A tryptophan lies on a strand of the target, the RNA 2',3'-cyclic phosphodiesterase from Janthinobacterium, within a site that also takes in a short helix and a loop. Here a nanobody is fitted to that site through swaps, each step building on the best design so far, the working design. The structures and binding outcomes described are all computed predictions, not measurements.

Target sequence: MSPDTHCPRLFYALWPDAATRAALAAWQARLQGKPVRVDKLHLTLAFLGQRPASDLPALLAILAQLPARPMPLLFDHASHFTQLALAWAALAQPSPALLDLRAACMRSLAQQGLAPRFEHDRFTPHVTLARQAPPPASQDFAPIAWQADELVLVESLKSSGDYRIVASRKLT

Starting nanobody: EVQLQASGGGLVQAGGSLRLSCAASRSTENVYSTGWYRQAPGKQRELVASIFGDRQTLYPDSVKGRFAISRDNAENTVYLQMNSLKPEDTAVYYCNTLTYSFGQFWGQGTQVTVSS

Folding the sequences together gives this model.
């Protein structure tokens, strides 16, 4: 059996807690279109694509060792790619801690020869809320203050469309 | 950076067909979407087709049923098959990629001209 026959599709993310998920779901209720399932809401840190299972030990070590602390994130409006009919929660202000974490993640991946070929230095922190969504009728959304404290490695299961948490790290 | 090369434009009579190609320097299956946009003189750029990482597609009503987008992962190329072309399809056509980190990359345009 080839070591590459198990090639999970992976990404790193900040994973919302139950209160933050409930707040994001309240925003979704004010949007039209097809909402992202509440259990799939996340802030992507780095998309990795399909990887041979032999990469997992290094990816798990990166997860454990990234220099990250709990960070406050404030979402204050829904942004929209109008022509793609895609709505997403946007940050009120750039988060230097989040940008630093993304940069550290990309450097650690590069040092291990694991840098994704499609990722680049353009990084827009977001939580995708709805597909097939017209522009929001208003911006009457209660801001969401999220103390982000869970960093995850996630498998995207192509057959079911589900996410499976491969590993989780609580930030302290 | 992702580099995109659009080609296949030209002059065609109404009712005719063209196939546009968008060749990417990197895999198009590991991005959020790849799509085709067009811009006619004096008008804003508009989406005409998009294909997502999960192979779902999106078309505005103006081209639905006439245009088909497809992806060849082995060649890192996205195609737009344009059938039953009309003079109002005349525009410069651009391809675009949106990554999962919400980075956007645009190719150079290719001119499509449909004569009546």
């Amino acid at each position: 059996m080839s070591p590459d026959t198990h090639c999970p599709r992976l990404f790193y993310a900040l994973w919302p807690d139950a209160a933050t998920r409930a707040a994001l779901a309240a925003w979704q209720a004010r949007l039209q279109g097809k909402p992202v399932r509440v259990d799939k809401l996340h802030l992507t840190l780095a998309f990795l694509g399909q990887r041979p299972a032999s990469d997992l030990p290094a990816l798990l070590a990166i997860l454990a060792q990234l220099p990250a602390r709990p960070m406050p994130l404030l979402f204050d409006h829904a942004s929209h790619f109008t022509q793609l009919a895609l709505a997403w929660a946007a940050l009120a202000q750039p988060s230097p801690a989040l940008l630093d974490l993304r940069a550290a993640c990309m450097r650690s991946l590069a040092q291990q020869g694991l840098a994704p070929r499609f990722e680049h230095d353009r990084f827009t922190p977001h939580v995708t809320l709805a597909r097939q969504a017209p522009p929001p009728a208003s911006q009457d959304f209660a801001p969401i203050a999220w103390q982000a404290d869970e960093l995850v490695l996630v498998e995207s299961l192509k057959s079911s469309g589900d996410y499976r948490i491969v590993a989780s790290r609580k930030l302290t | 950076e992702v580099q995109l090369q659009a080609s296949g434009g030209g002059l065609v009579q109404a009712g005719g067909s063209l196939r546009l190609s968008c060749a990417a320097s990197r895999s198009t299956e590991n991005v959020y979407s790849t799509g085709w946009y067009r811009q006619a003189p004096g008008k804003q750029r508009e989406l005409v087709a998009s294909i997502f990482g999960d192979r779902q597609t999106l078309y505005p009503d103006s081209v639905k049923g006439r245009f088909a987008i497809s992806r060849d992962n082995a060649e890192n190329t996205v195609y737009l098959q344009m059938n039953s072309l009309k003079p109002e399809d005349t525009a410069v056509y651009y391809c675009n990629t949106l990554t999962y980190s919400f980075g956007q990359f645009w190719g150079q345009g290719t001119q499509v001209t449909v004569s009546s």

Residues are numbered sequentially along each chain, not by an antibody scheme.

## Position 101

What does aspartate in place of Ser101 do in the binder's CDR3? The calculation strongly disfavors it. Serine hydrogen-bonds to the target's Arg102 and Glu119 and pairs backbones with Thr124, whereas aspartate leaves no reliable binding pose. Repulsion from Glu119 is a plausible cause.

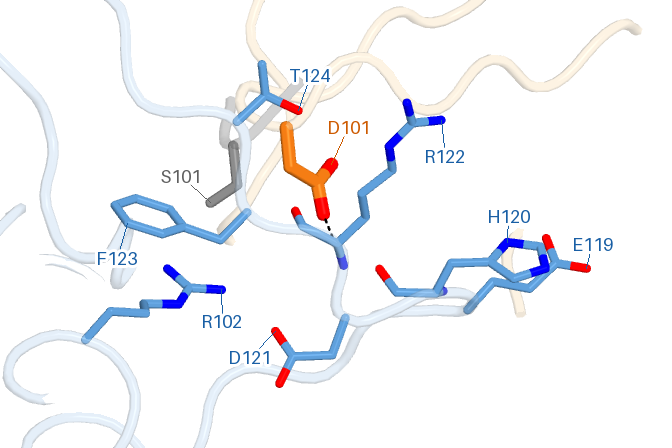
Aspartate (orange) in place of Ser101 (gray), with target residues including Arg102, Glu119 and Thr124 in blue. Throughout, dashed lines are the polar contacts of just the one model drawn; the discussion ignores those that don't recur across predictions.

## Position 32

How does glutamine in place of Tyr32 fare in CDR1? It is favored and enters the working design. Tyrosine rests against the target's Leu86, while glutamine meets Leu84. The binder's Ser33 and Tyr37 gain hydrogen bonds to target Gln83, perhaps outweighing one lost between binder Arg26 and target Arg117.

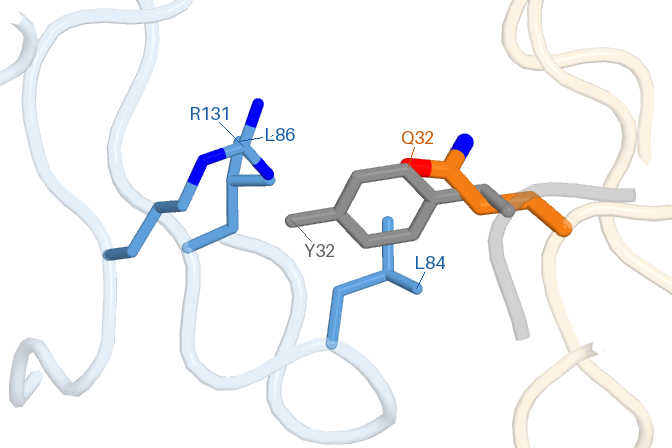
Glutamine in place of Tyr32, with target Leu84, Leu86 and Arg131.

## Position 35

What about serine in place of Gly35, also in CDR1? This swap is heavily disfavored. Either residue only grazes target Gln83, but the binder's Ser33 and Asn96 lose their hydrogen bonds to it, suggesting that even a small side chain disturbs its neighbors.

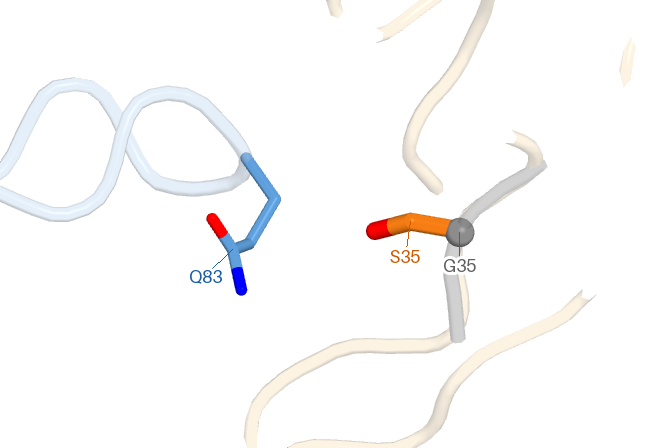
Serine in place of Gly35, with target Gln83.

## Positions 101 and 103

What if CDR3 takes threonine in place of Ser101 and tyrosine in place of Gly103? The calculation is essentially indifferent, so neither is kept. Threonine preserves the hydrogen bonds to target Glu119 and Thr124 and touches Thr44, but drops the bond to Arg102. Tyrosine adds packing against target His120 and Arg122.

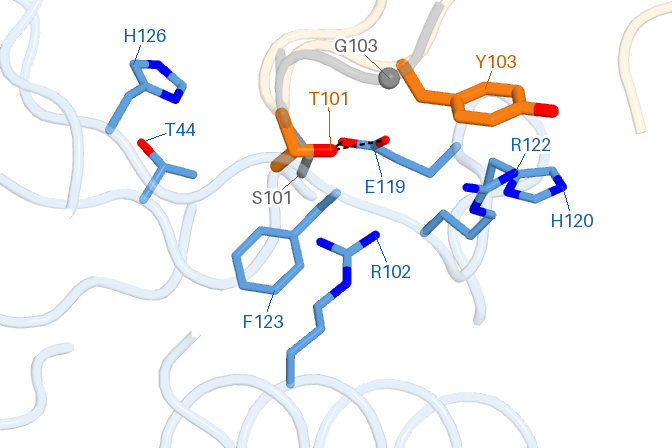
Threonine and tyrosine in place of Ser101 and Gly103, with target Glu119, His120 and Arg122.

## Position 33

How does CDR1 respond to glutamine in place of Ser33? The variant is strongly disfavored. Serine's hydrogen bond to target Gln83 gives way to contact with Leu84, the nanobody shifts, and its Tyr37 also loses its bond to Gln83. The longer side chain probably cannot reproduce serine's geometry.

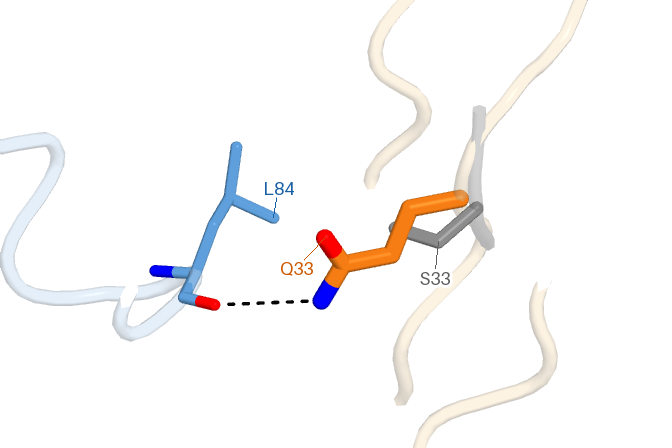
Glutamine in place of Ser33, with target Leu84 and the old binder overlaid on the new pose.

## Positions 52 and 53

What comes of leucine in place of Phe52 with aspartate in place of Gly53? The calculation favors this CDR2 pair, and both carry forward. Leucine lies against target Leu84 as phenylalanine does, and position 53 makes no lasting contact either way. The contacts do not explain the gain, and neither swap can be credited alone.

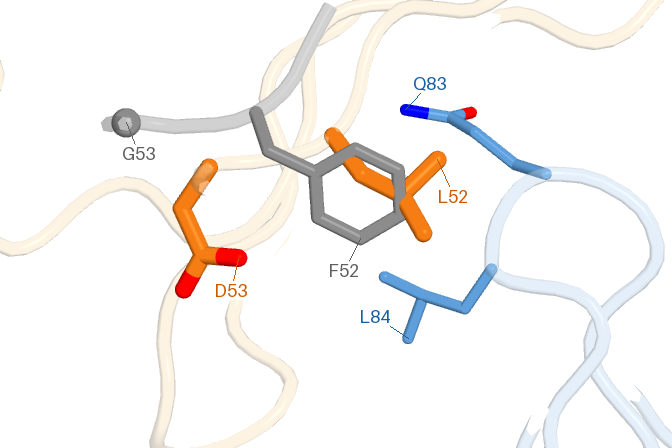
Leucine and aspartate in place of Phe52 and Gly53, with target Gln83 and Leu84.

## Position 102

What happens with arginine in place of Phe102 in CDR3? It is sharply disfavored. The ring nestles among the target's Phe81, Leu84, Trp88, Thr124 and His126. Arginine hydrogen-bonds to His126 but loses Leu84 and Trp88, and its charge likely suits this largely nonpolar patch poorly.

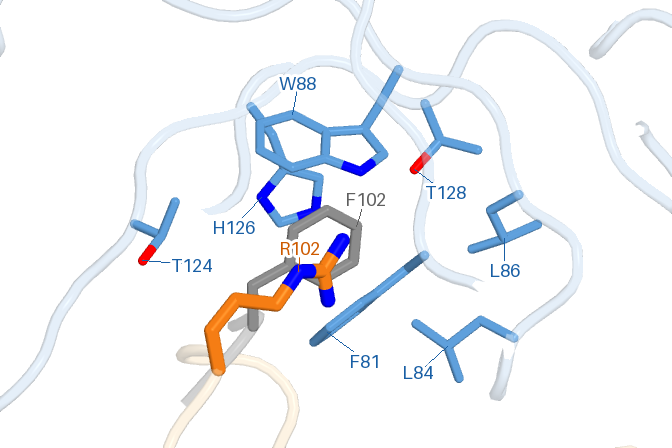
Arginine in place of Phe102, with target Phe81, Trp88 and His126.

## Asparagine at 35

And asparagine in place of Gly35? The calculation disfavors it by a wide margin. Glycine just brushes target Gln83, and the variant settles into no dependable pose, as might be expected if space here is tight.

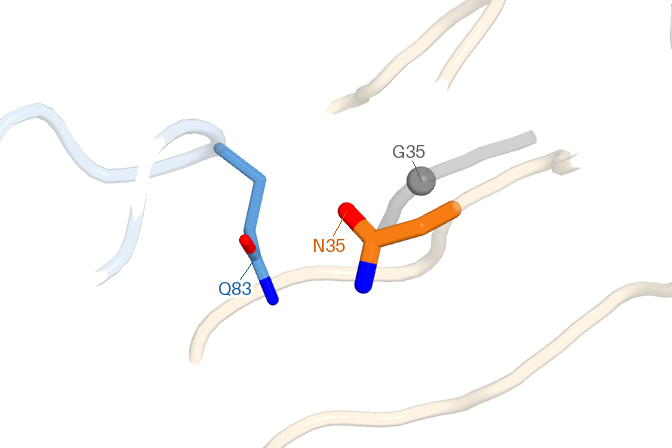
Asparagine in place of Gly35, with target Gln83.

## Positions 32 and 102

How does tyrosine in place of Gln32 combine with leucine in place of Phe102? Together they are strongly disfavored. Tyrosine keeps contact with target Leu84 and hydrogen-bonds to Arg131, while leucine loses target Phe81 and Leu84. The reduced packing may matter, but this step cannot separate the swaps.

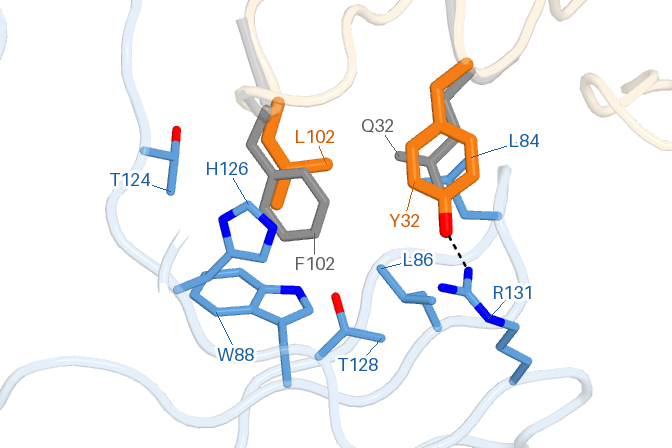
Tyrosine and leucine in place of Gln32 and Phe102, with target Leu84, Trp88 and Arg131.

## Position 96

What does tyrosine in place of Asn96 bring to CDR3? It comes out about level and is not adopted. Packing against target Gln83 replaces a hydrogen bond to it. Binder Ser33 switches its bond to that residue's backbone, and a new salt bridge from binder Glu1 to target Arg122 may help balance the exchange.

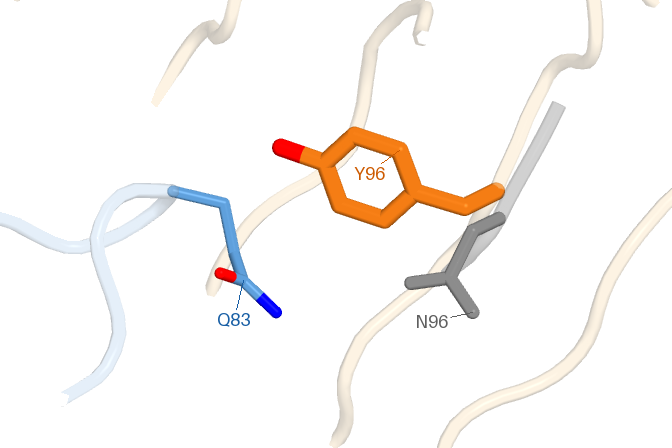
Tyrosine in place of Asn96, with target Gln83.

## Serine at 102

Where does serine in place of Phe102 lead? To a heavily disfavored variant with no trustworthy pose. A small polar side chain presumably cannot fill the ring's space beside target Phe81 and Trp88.

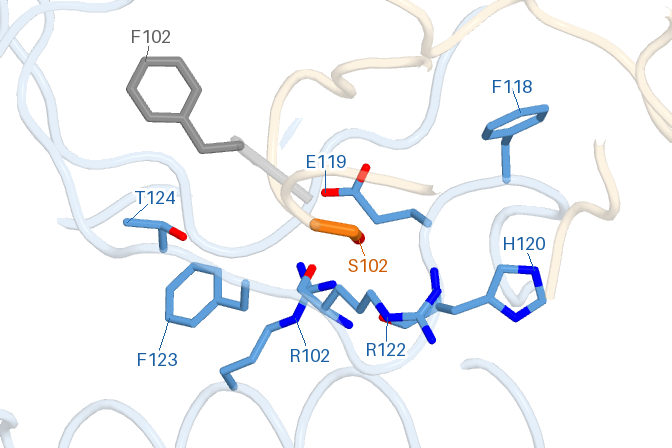
Serine in place of Phe102, overlaid on the earlier pose, with target Glu119, Phe123 and Thr124.

## Positions 102 and 103

What of leucine in place of Phe102 alongside histidine in place of Gly103? The calculation strongly disfavors the pair. Leucine loses target Leu84, and histidine leans on target Arg122. The nanobody also moves, breaking CDR1 contacts with target Phe47, Gln83 and Leu84; either swap could be responsible.

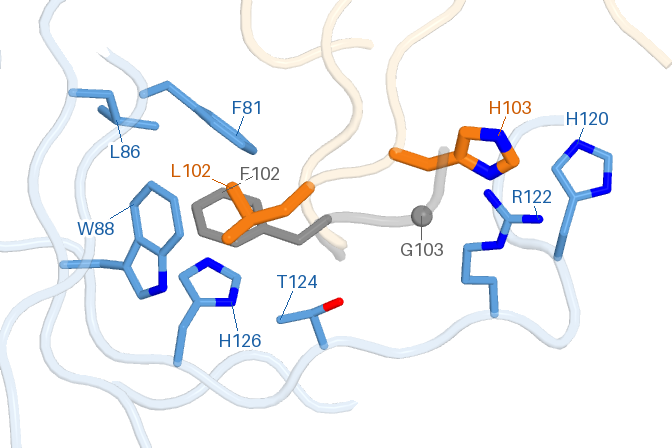
Leucine and histidine in place of Phe102 and Gly103, with target Phe81, Trp88 and Arg122.

## Serine at 35

How does serine in place of Gly35 behave now that CDR2 has changed? It is still disfavored, though less severely. The binder's Ser33 and Asn96 again lose their bonds to target Gln83, and its Tyr37 stops packing there, consistent with crowding.

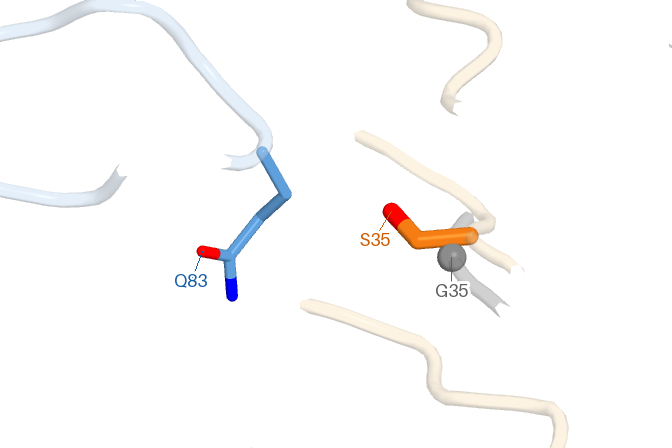
Serine in place of Gly35, with target Gln83.

## Arginine at 96

What follows from arginine in place of Asn96? The calculation shows no real preference, so asparagine stays. Arginine hydrogen-bonds to target Gln83, and binder Ser33 gains contact with that residue as binder Tyr37 loses some. Position 96 seems to tolerate several ways of meeting Gln83.

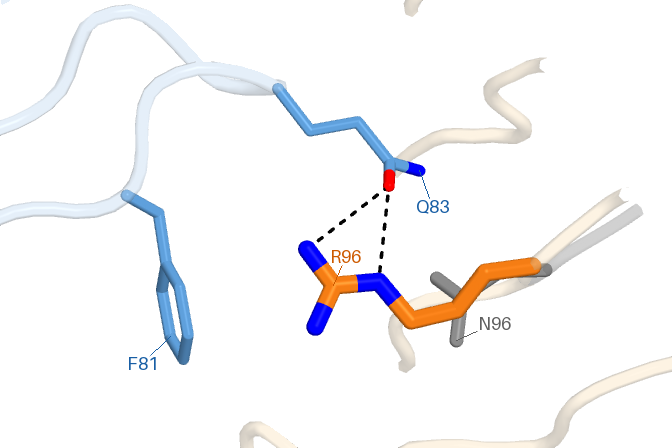
Arginine in place of Asn96, with target Phe81 and Gln83.

## Positions 33 and 102

How do glycine in place of Ser33 and leucine in place of Phe102 fare together? They are disfavored by the calculation. Glycine lacks the hydroxyl that bonds to target Gln83, and leucine again misses target Leu84. Both losses may contribute.

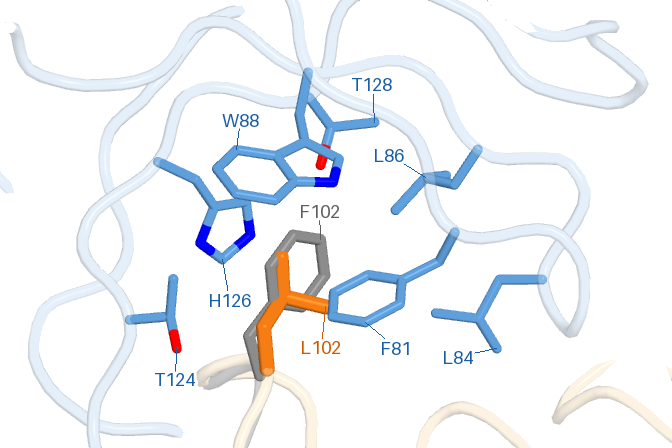
Leucine in place of Phe102, with target Phe81, Leu84 and Trp88.

## Position 31

What does phenylalanine in place of Val31 do in CDR1? This swap is favored and joins the working design. Both side chains touch target Phe118, but a ring may pair better with another ring. Meanwhile binder Thr99 leaves Phe118 to hydrogen-bond with target Glu119, and binder Ser101 regains contact with target Phe123, so the benefit may be partly indirect.

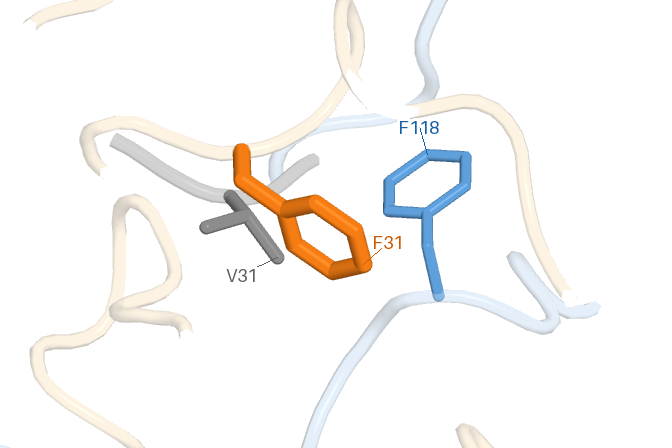
Phenylalanine in place of Val31, with target Phe118.

## Position 29

And aspartate in place of Glu29 in CDR1? It is neither favored nor disfavored, and glutamate remains. Glutamate skims target Gln50 and aspartate skims target Arg9, so little seems to depend on either.

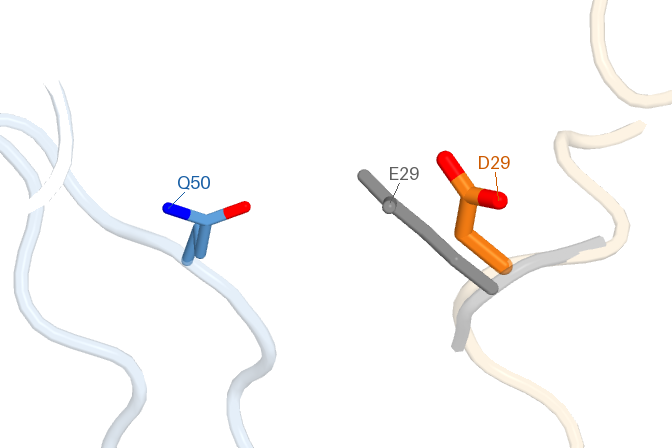
Aspartate in place of Glu29, with target Gln50.

## What the target wants

The best design overall carries Phe31, Gln32, Leu52 and Asp53. The calculation strongly favors it over the starting nanobody and predicts its interface with confidence.

Final nanobody: EVQLQASGGGLVQAGGSLRLSCAASRSTENFQSTGWYRQAPGKQRELVASILDDRQTLYPDSVKGRFAISRDNAENTVYLQMNSLKPEDTAVYYCNTLTYSFGQFWGQGTQVTVSS

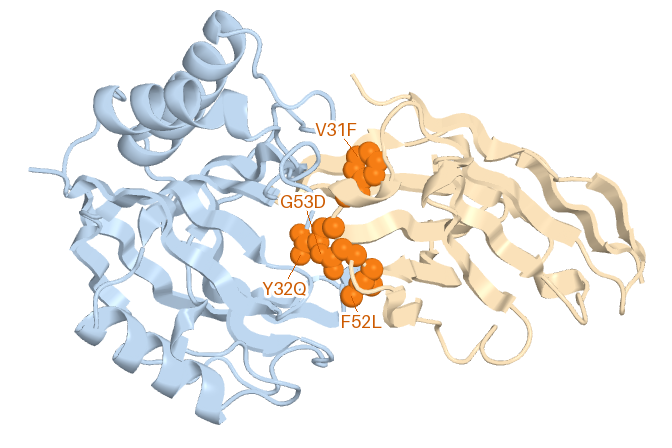
The final complex, target in pale blue and binder in pale orange, with side chains that differ from the start as orange spheres.

In CDR3, the predictions favor phenylalanine at 102, set against the target's Phe81, Leu84, Trp88 and His126. Beside it, position 101 suits a small hydroxyl side chain that can bond to target Glu119. In CDR1, they prefer phenylalanine to valine at 31, facing target Phe118.

Around the target's Gln83, they favor hydrogen bonds from the binder's Ser33 and Tyr37, with glycine kept at 35; asparagine, tyrosine and arginine serve about equally at 96. The neighboring target Leu84 is covered by binder Gln32 and Leu52, the latter tested only together with Asp53.

The predictions argue against aspartate at binder position 101, a side chain at 35, and the longer glutamine at 33. They also disfavor every variant lacking the ring at 102, whether it has arginine or serine alone or leucine paired with another swap.